# Mutating an antibody Fv against a GntR family regulator

The target, a gammaproteobacterial GntR family transcriptional regulator or one domain of it: MTLKTKLELARVKMIRYRILKVLDAGRPYPVGDGLLVEVLVDADLNVTQHEIRKALQYLADKGYLALSQPDSAAHWEARLLPQGVDYLENPSHDDPGITRPVEL

The starting Fv: VH: QVQLVQSGAEVKKPGSSVKVSCKASGGTSIFYLISWVRQAPGQGLEWMGWIVPVFGITNYAQKFQGRVIITADESSNTAYMELNSLKSEDTAVYYCAKWSLRFLDTGVRVSLGDINIWGQGTMVTVSS VL: DIVLTQTPLSLPVSLGDQASISCRSSQSVVDSDGDTELHWYLQKPGQSPKLLIYKASNRASGVPDRFSGSGSGTDFTLKISRVEAEDLGVYFCSQFDLDYPRTFGAGTKLELK

A model of the two together, with the target as the first chain:
């Protein structure tokens, strides 16, 4: 795996982690994809709505969150599921698709 | 107004180690790398390695593999370069330089951005 | 490693002259994305290097338009249309592809006759 590919994957996996953290802070309420974009951009991640939606679909498929489009495809909402809570509360749990930040 | 500020000059004996710091201030993204480059007196530029602080991912020049350790503390926006087993040939000015990283619109491709800033340099003198 | 050969190594000029500096790479510096990862720096006496041109032809912020870069593949040129006193120093080309070791040319000293 090239260094470019390694960097690209590391960013994707970190975005997935940061989405779970934002949803955790918003529990028990769902969070819109627009707000996710705003929060992560404010944290200097420079993400797009497209990248957020790809990460949301990945995390939903793995069972970490529930994804819905309550009014239209223009608006997505996500809510953290118990499996996502358990993942965040057990820092030693490894998921190869998600990268936790370096700090302890 | 991005700035890189390096630690002060050092005088070292052969066989010892040096650790140079490079503190970044300013900037709008956590996606960047810090590259370390040295310049012996009257000589050209020699790349040592780089780190992407947010991920802790490093790449070392083969010449320095095993002697150089590049680290970062993201919470303080500081990168470090440690060079071990110093020799007189290691006498040089050591620079850190910051490159922004761009991830293309789809998020799958990374390239170097248009921002490249150098620190002021740190003179390391190795003499007995 | 990619070897960068700069010519000339010393370039005496008078103020107002055109100056042209060549950098030849031992292999293509076009990365997997199709970007040309050849960059130019100026190091003035007693200072750190400063970026002039990135990706062969793009001027860095604050760089006057009398500086231009050109070339593709393995042959690259930096031109200064009218040399000013502040342009004196050593010019380096460099290649930086994330998947390859970074290398530098030996430098071209731009100096007064």

The site centres on a helical stretch from Leu3 to Met14, with a loop carrying Asp44, Leu45 and Asn46 and helical residues His50, Glu51 and Lys54 also taking part. Target residues are unprefixed, while H: and L: mark the antibody's heavy and light chains, numbered sequentially.

All structures and outcomes here are model predictions, plausible but untested. Each design builds on the best so far, the baseline.

## Leucine in place of H:Ile57, alanine in place of L:Asp33

H:Ile57, in CDR-H2, rests against Lys6 and Leu7, while L:Asp33, in CDR-L1, forms a salt bridge with Lys4. With these mutations, binding should weaken. Leucine keeps its partners and adds Leu3, but alanine loses the bridge. Either could be responsible.

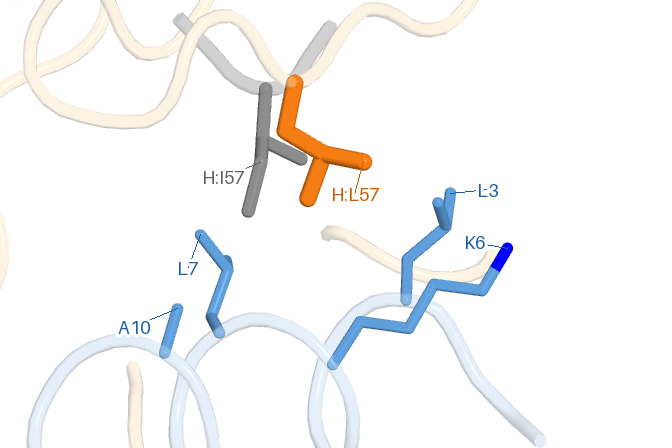
Leucine in place of H:Ile57 near Leu3, Lys6 and Leu7, with the old side chain gray, the new orange and target residues blue. Here and below, any dashes link polar atoms that lie close in one sampled model; the text follows the consensus of the predictions, so the two can differ.

## Asparagine in place of H:Phe103, proline in place of H:Thr106

In CDR-H3, H:Phe103 lies against Arg11 and H:Thr106 grazes Glu51. Predicted affinity falls sharply. Neither replacement holds a contact, the pose shifts, and H:Phe31 leaves Leu45. Losing the ring may matter, as may proline's constraint on the loop.

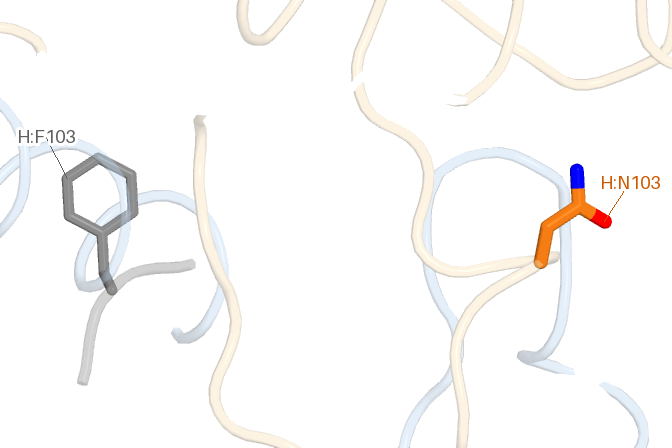
Asparagine in place of H:Phe103, with the earlier binder laid onto the new pose.

## Tyrosine in place of H:Val54, methionine in place of H:Val108

H:Val54 touches Met14, and H:Val108 brushes Glu8 and Lys54. This interface is likely worse than the baseline's. Tyrosine keeps Met14 and adds a hydrogen bond to Arg18, while methionine skims Glu8 and Val12. These contacts don't explain the decline.

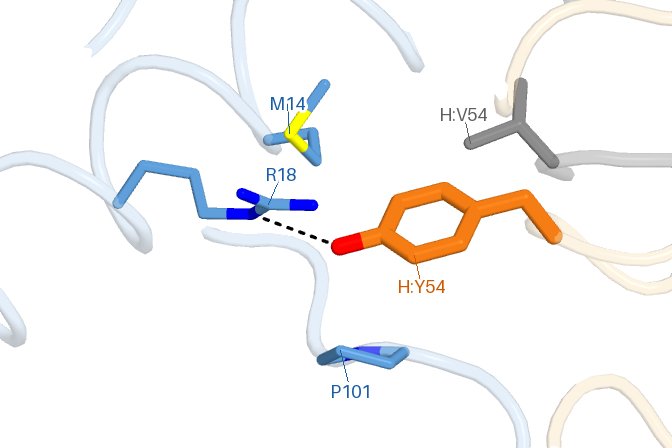
Tyrosine in place of H:Val54 near Met14, Arg18 and Pro101.

## Aspartate in place of H:Phe103, threonine in place of L:Asp99

H:Phe103 meets Arg11, and L:Asp99, in CDR-L3, hydrogen-bonds to the backbone of Leu3 and Lys4. This design is predicted to bind far less strongly. The model cannot place it reliably, so new contacts are unknown. A possible charge pair with Arg11 apparently doesn't make up for the combined changes.

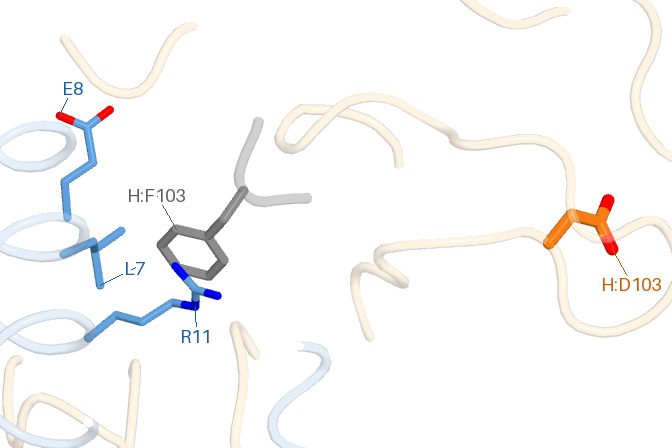
Aspartate in place of H:Phe103, laid onto the earlier pose near Leu7, Glu8 and Arg11.

## Tyrosine in place of both H:Phe31 and H:Phe103

H:Phe31, in CDR-H1, nestles against Arg11, Met14 and Leu45, and H:Phe103 shares Arg11. Binding should strengthen, making this the new baseline.

Both rings keep their partners. H:Tyr103 also touches Leu7 and hydrogen-bonds to its backbone, while L:Leu98 moves from Lys4 to Leu7. Tyrosine probably helps by adding a hydroxyl without sacrificing aromatic packing, though the two mutations can't be credited separately.

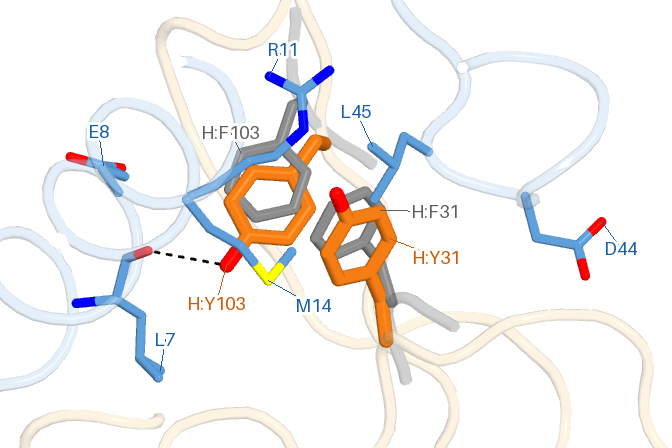
Tyrosine in place of H:Phe31 and H:Phe103 near Leu7, Arg11, Met14 and Leu45.

## Glutamine in place of H:Gly56, phenylalanine in place of L:Leu98

H:Gly56 only just reaches Val102, and L:Leu98 sits on Leu7. Predicted affinity rises, and both mutations carry forward.

Glutamine packs against Val102, and phenylalanine spans Lys4 and Leu7. L:Asp99 gains Leu3 packing, although H:Val110 stops packing on Lys4. One or both larger side chains may be filling spare room.

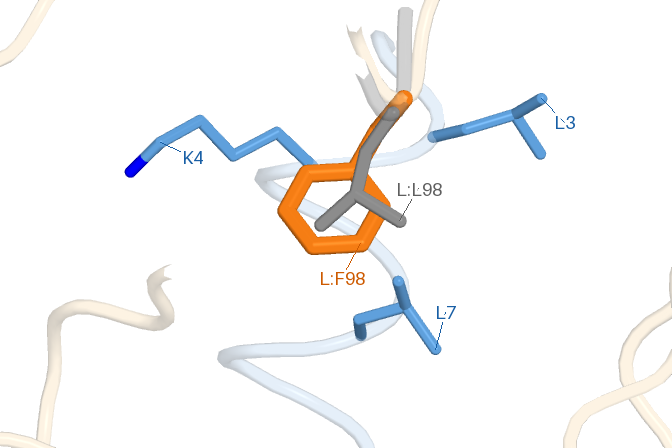
Phenylalanine in place of L:Leu98 near Leu3, Lys4 and Leu7.

## Aspartate in place of H:Phe55, methionine in place of H:Asn59

In CDR-H2, H:Phe55 covers Ala10, Arg11 and Met14, and H:Asn59 touches Leu3. The modelled interface is worse than the baseline's. Methionine keeps Leu3, but aspartate retains only Ala10. H:Tyr31 also loses Met14, and H:Tyr103 its bond to Leu7. The missing ring is a plausible cause.

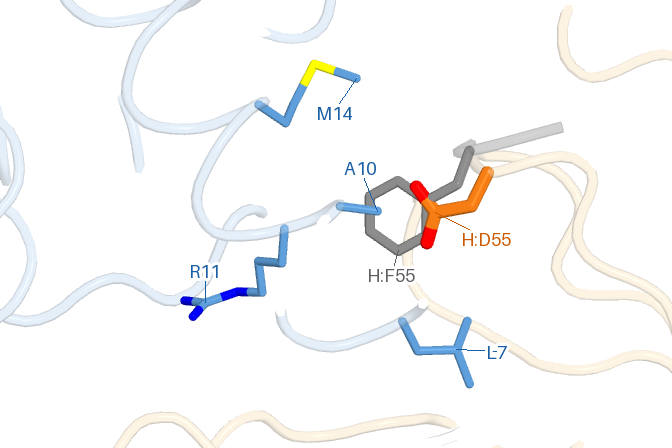
Aspartate in place of H:Phe55 near Ala10, Arg11 and Met14.

## Leucine in place of H:Phe55

Here the ring over Ala10, Arg11 and Met14 changes alone. The variant is expected to bind much less strongly. Leucine touches Leu7, Ala10 and Met14 but misses Arg11, suggesting that hydrophobicity cannot substitute for a flat ring against arginine. The contacts don't show why the aspartate design suffers less.

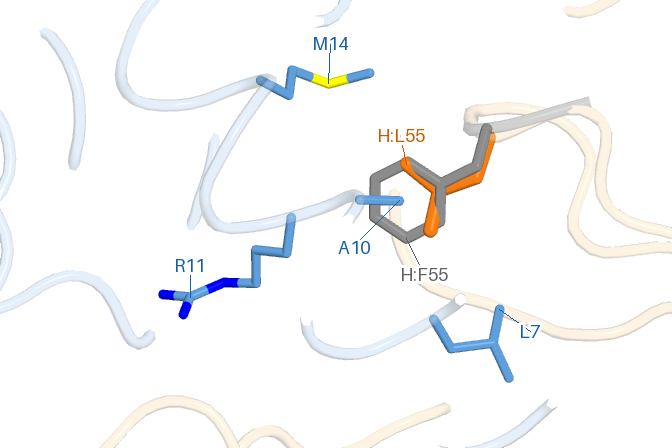
Leucine in place of H:Phe55 near Leu7, Ala10, Arg11 and Met14.

## Lysine in place of H:Ile30

H:Ile30, in CDR-H1, leans on Leu45. With lysine, binding should strengthen, and this becomes the baseline.

Lysine keeps Leu45, packs on Asp44 and makes a backbone-to-backbone hydrogen bond with it. No salt bridge appears, so the benefit may come from a long, flexible side chain letting the loops settle together.

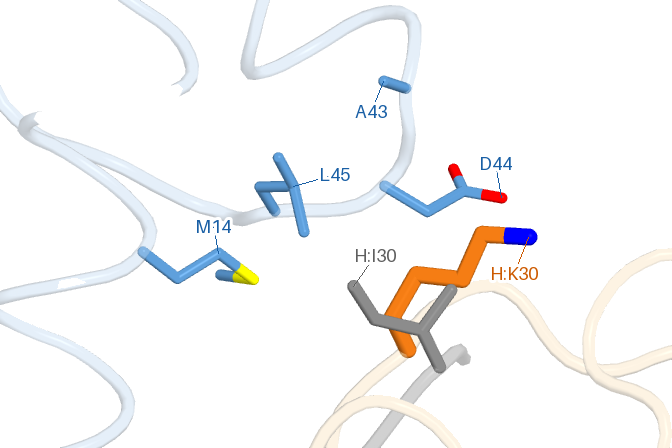
Lysine in place of H:Ile30 near Met14, Asp44 and Leu45.

## Arginine in place of both H:Ser29 and H:Val108

H:Ser29 hydrogen-bonds to Asn46, and H:Val108 lightly touches Glu8 and Lys54. Predicted affinity falls. H:Arg29 gives up that bond and merely grazes Asp44, while H:Arg108 brings positive charge near Lys54. H:Thr106 also loses His50. Both repulsion and lost contacts could contribute.

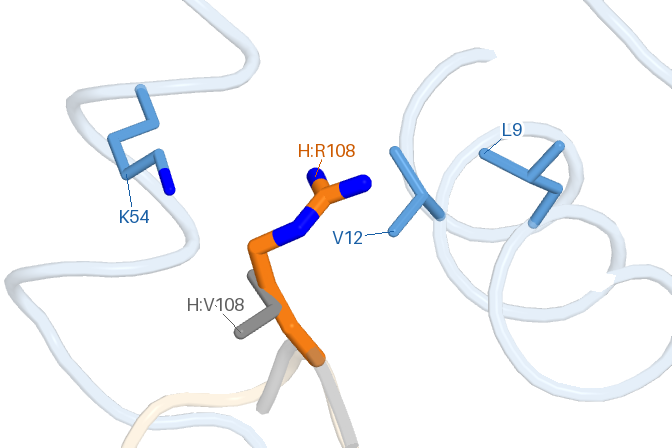
Arginine in place of H:Val108 near Leu9, Val12 and Lys54.

## Aspartate in place of H:Ile57

H:Ile57 lies against Lys6 and Leu7. The interface is likely far worse than the baseline's, and no reliable pose emerges. Lys6 might seem to invite an acid, but this position probably needs nonpolar surface against Leu7 and the lysine's hydrocarbon stem.

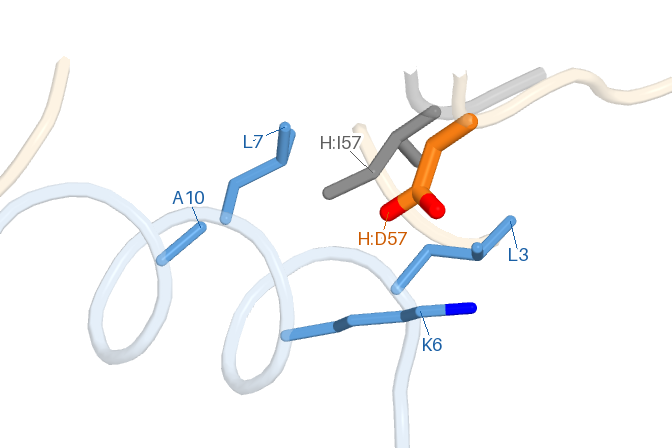
Aspartate in place of H:Ile57, laid onto the earlier pose near Leu3, Lys6 and Leu7.

## Leucine in place of H:Thr28, tyrosine in place of H:Val110

H:Thr28 skims Asp44 and Asn46. H:Val110, in CDR-H3, packs on Glu8 and hydrogen-bonds through its backbone to Lys4 and Glu8. This design is predicted to bind far less strongly.

Leucine just brushes Asp44, and tyrosine holds no contact. H:Val108 takes over Glu8, but packing on Leu45, Met14 and His50 suffers elsewhere. Tyrosine may be too bulky to let the backbone sit close.

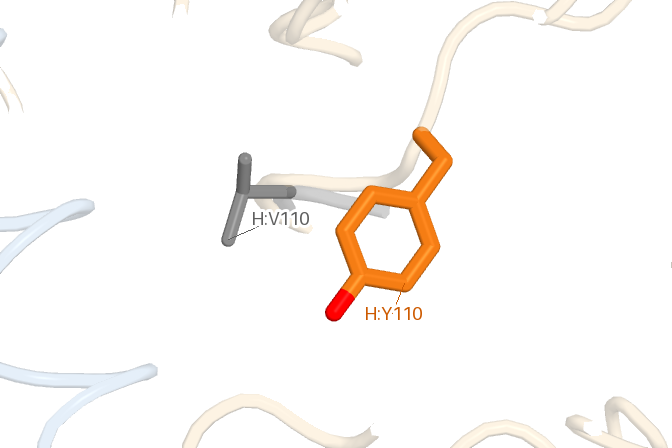
Tyrosine in place of H:Val110, with the earlier binder laid onto the new pose.

## Asparagine in place of H:Tyr103

H:Tyr103 rests on Arg11 and bonds to the Leu7 backbone. Binding should weaken greatly. Asparagine makes no lasting contact, H:Lys30 loses Leu45 and its backbone bond to Asp44, and H:Tyr31 loses a hydrogen bond to Arg11. This lone mutation suggests that the ring also steadies CDR-H1 on the target.

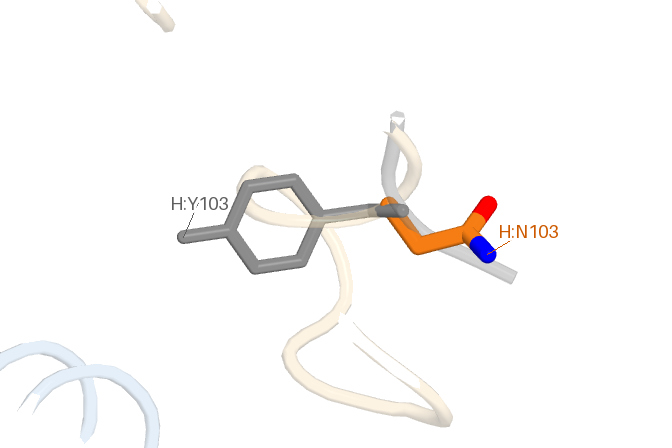
Asparagine in place of H:Tyr103, with the earlier binder laid onto the new pose.

## Aspartate in place of H:Thr28, isoleucine in place of H:Phe55

H:Thr28 sits loosely by Asp44 and Asn46, while H:Phe55 covers Ala10, Arg11 and Met14. Predicted affinity drops steeply. Isoleucine, like leucine, gains Leu7 and misses Arg11. Aspartate grazes the like-charged Asp44, and H:Lys30 leaves that loop and comes near Arg18. Either mutation could hurt.

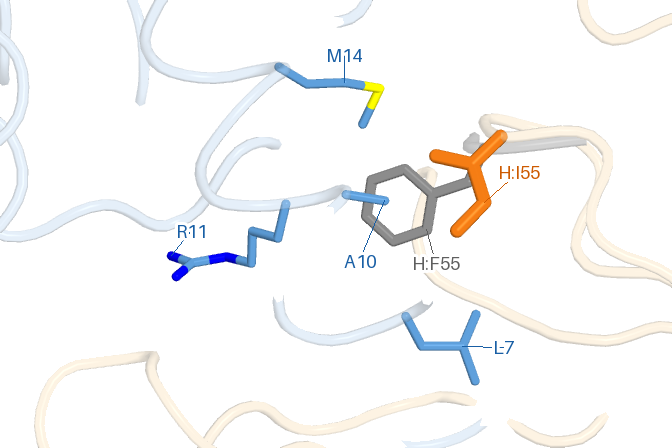
Isoleucine in place of H:Phe55 near Leu7, Ala10, Arg11 and Met14.

## Isoleucine in place of H:Thr106, leucine in place of L:Asp99

H:Thr106 touches His50. L:Asp99 packs on Thr2 and Leu3 and bonds to the backbone of Leu3 and Lys4. The modelled interface is worse than the baseline's.

Isoleucine keeps His50, but leucine retains only Thr2. A carboxylate suits the exposed backbone amides at the start of a helix, and leucine cannot accept their hydrogen bonds, which may explain the loss.

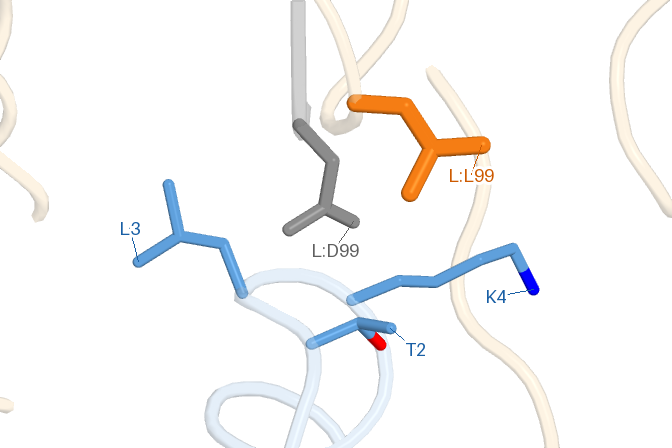
Leucine in place of L:Asp99 near Thr2, Leu3 and Lys4.

## Asparagine in place of H:Thr106, glycine in place of L:Asp33

H:Thr106 meets His50, and L:Asp33 pairs with Lys4. This design is expected to bind about as strongly, and the baseline stays. Asparagine keeps His50, while glycine loses the salt bridge. Unless asparagine compensates, that bridge contributes little, so it may not explain the first design's decline.

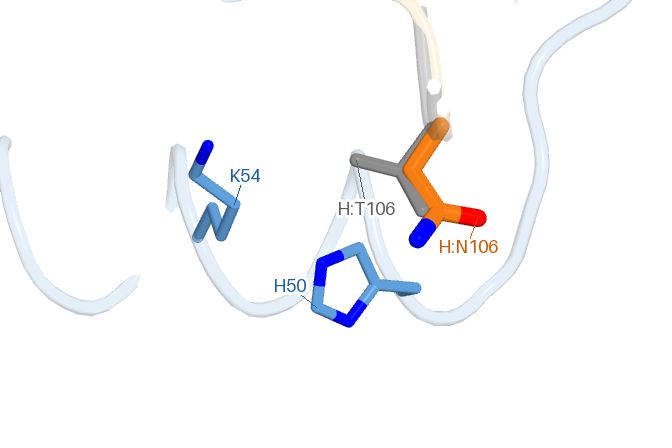
Asparagine in place of H:Thr106 near His50 and Lys54.

## The resulting Fv

The best design carries H:Lys30, H:Tyr31, H:Gln56, H:Tyr103 and L:Phe98. It is predicted to bind far better than the start, with a confidently modelled interface.

Its sequence: VH: QVQLVQSGAEVKKPGSSVKVSCKASGGTSKYYLISWVRQAPGQGLEWMGWIVPVFQITNYAQKFQGRVIITADESSNTAYMELNSLKSEDTAVYYCAKWSLRYLDTGVRVSLGDINIWGQGTMVTVSS VL: DIVLTQTPLSLPVSLGDQASISCRSSQSVVDSDGDTELHWYLQKPGQSPKLLIYKASNRASGVPDRFSGSGSGTDFTLKISRVEAEDLGVYFCSQFDFDYPRTFGAGTKLELK

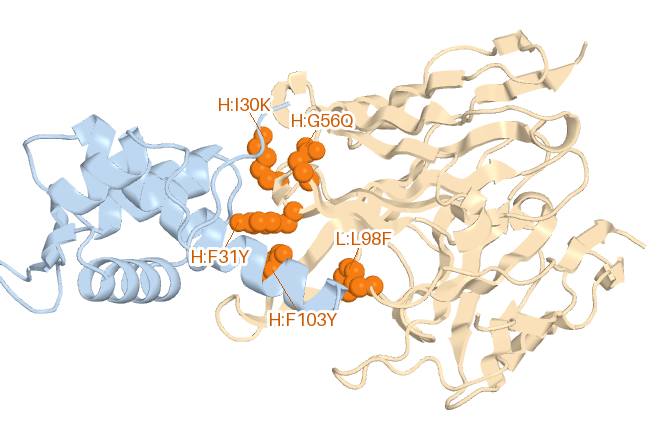
The final complex, with the target pale blue, the binder pale orange and mutated side chains as orange spheres.

## What this target wants

The predictions favor aromatic rings around Arg11 and Met14: phenylalanine at H:55 and tyrosines at H:31 and H:103, the clearest evidence being for H:55 and H:103. Along the same helix, they favor isoleucine at H:57, compact valine at H:110 and aspartate at L:99, though the last two change only in pairs. H:Trp50 and H:Val52 cover Leu3 and Leu7 but are never varied.

At the edges, lysine at H:30 is favored against Asp44 and Leu45, as is the combination of H:Gln56 on Val102 and L:Phe98 on Lys4 and Leu7.

The predictions argue against removing the rings at H:55 or H:103 and, more tentatively, against bulk at H:110 or positive charge beside Lys54. Avoid adding aspartate just because a lysine or arginine is nearby, since here those side chains often seem to serve as packing surfaces.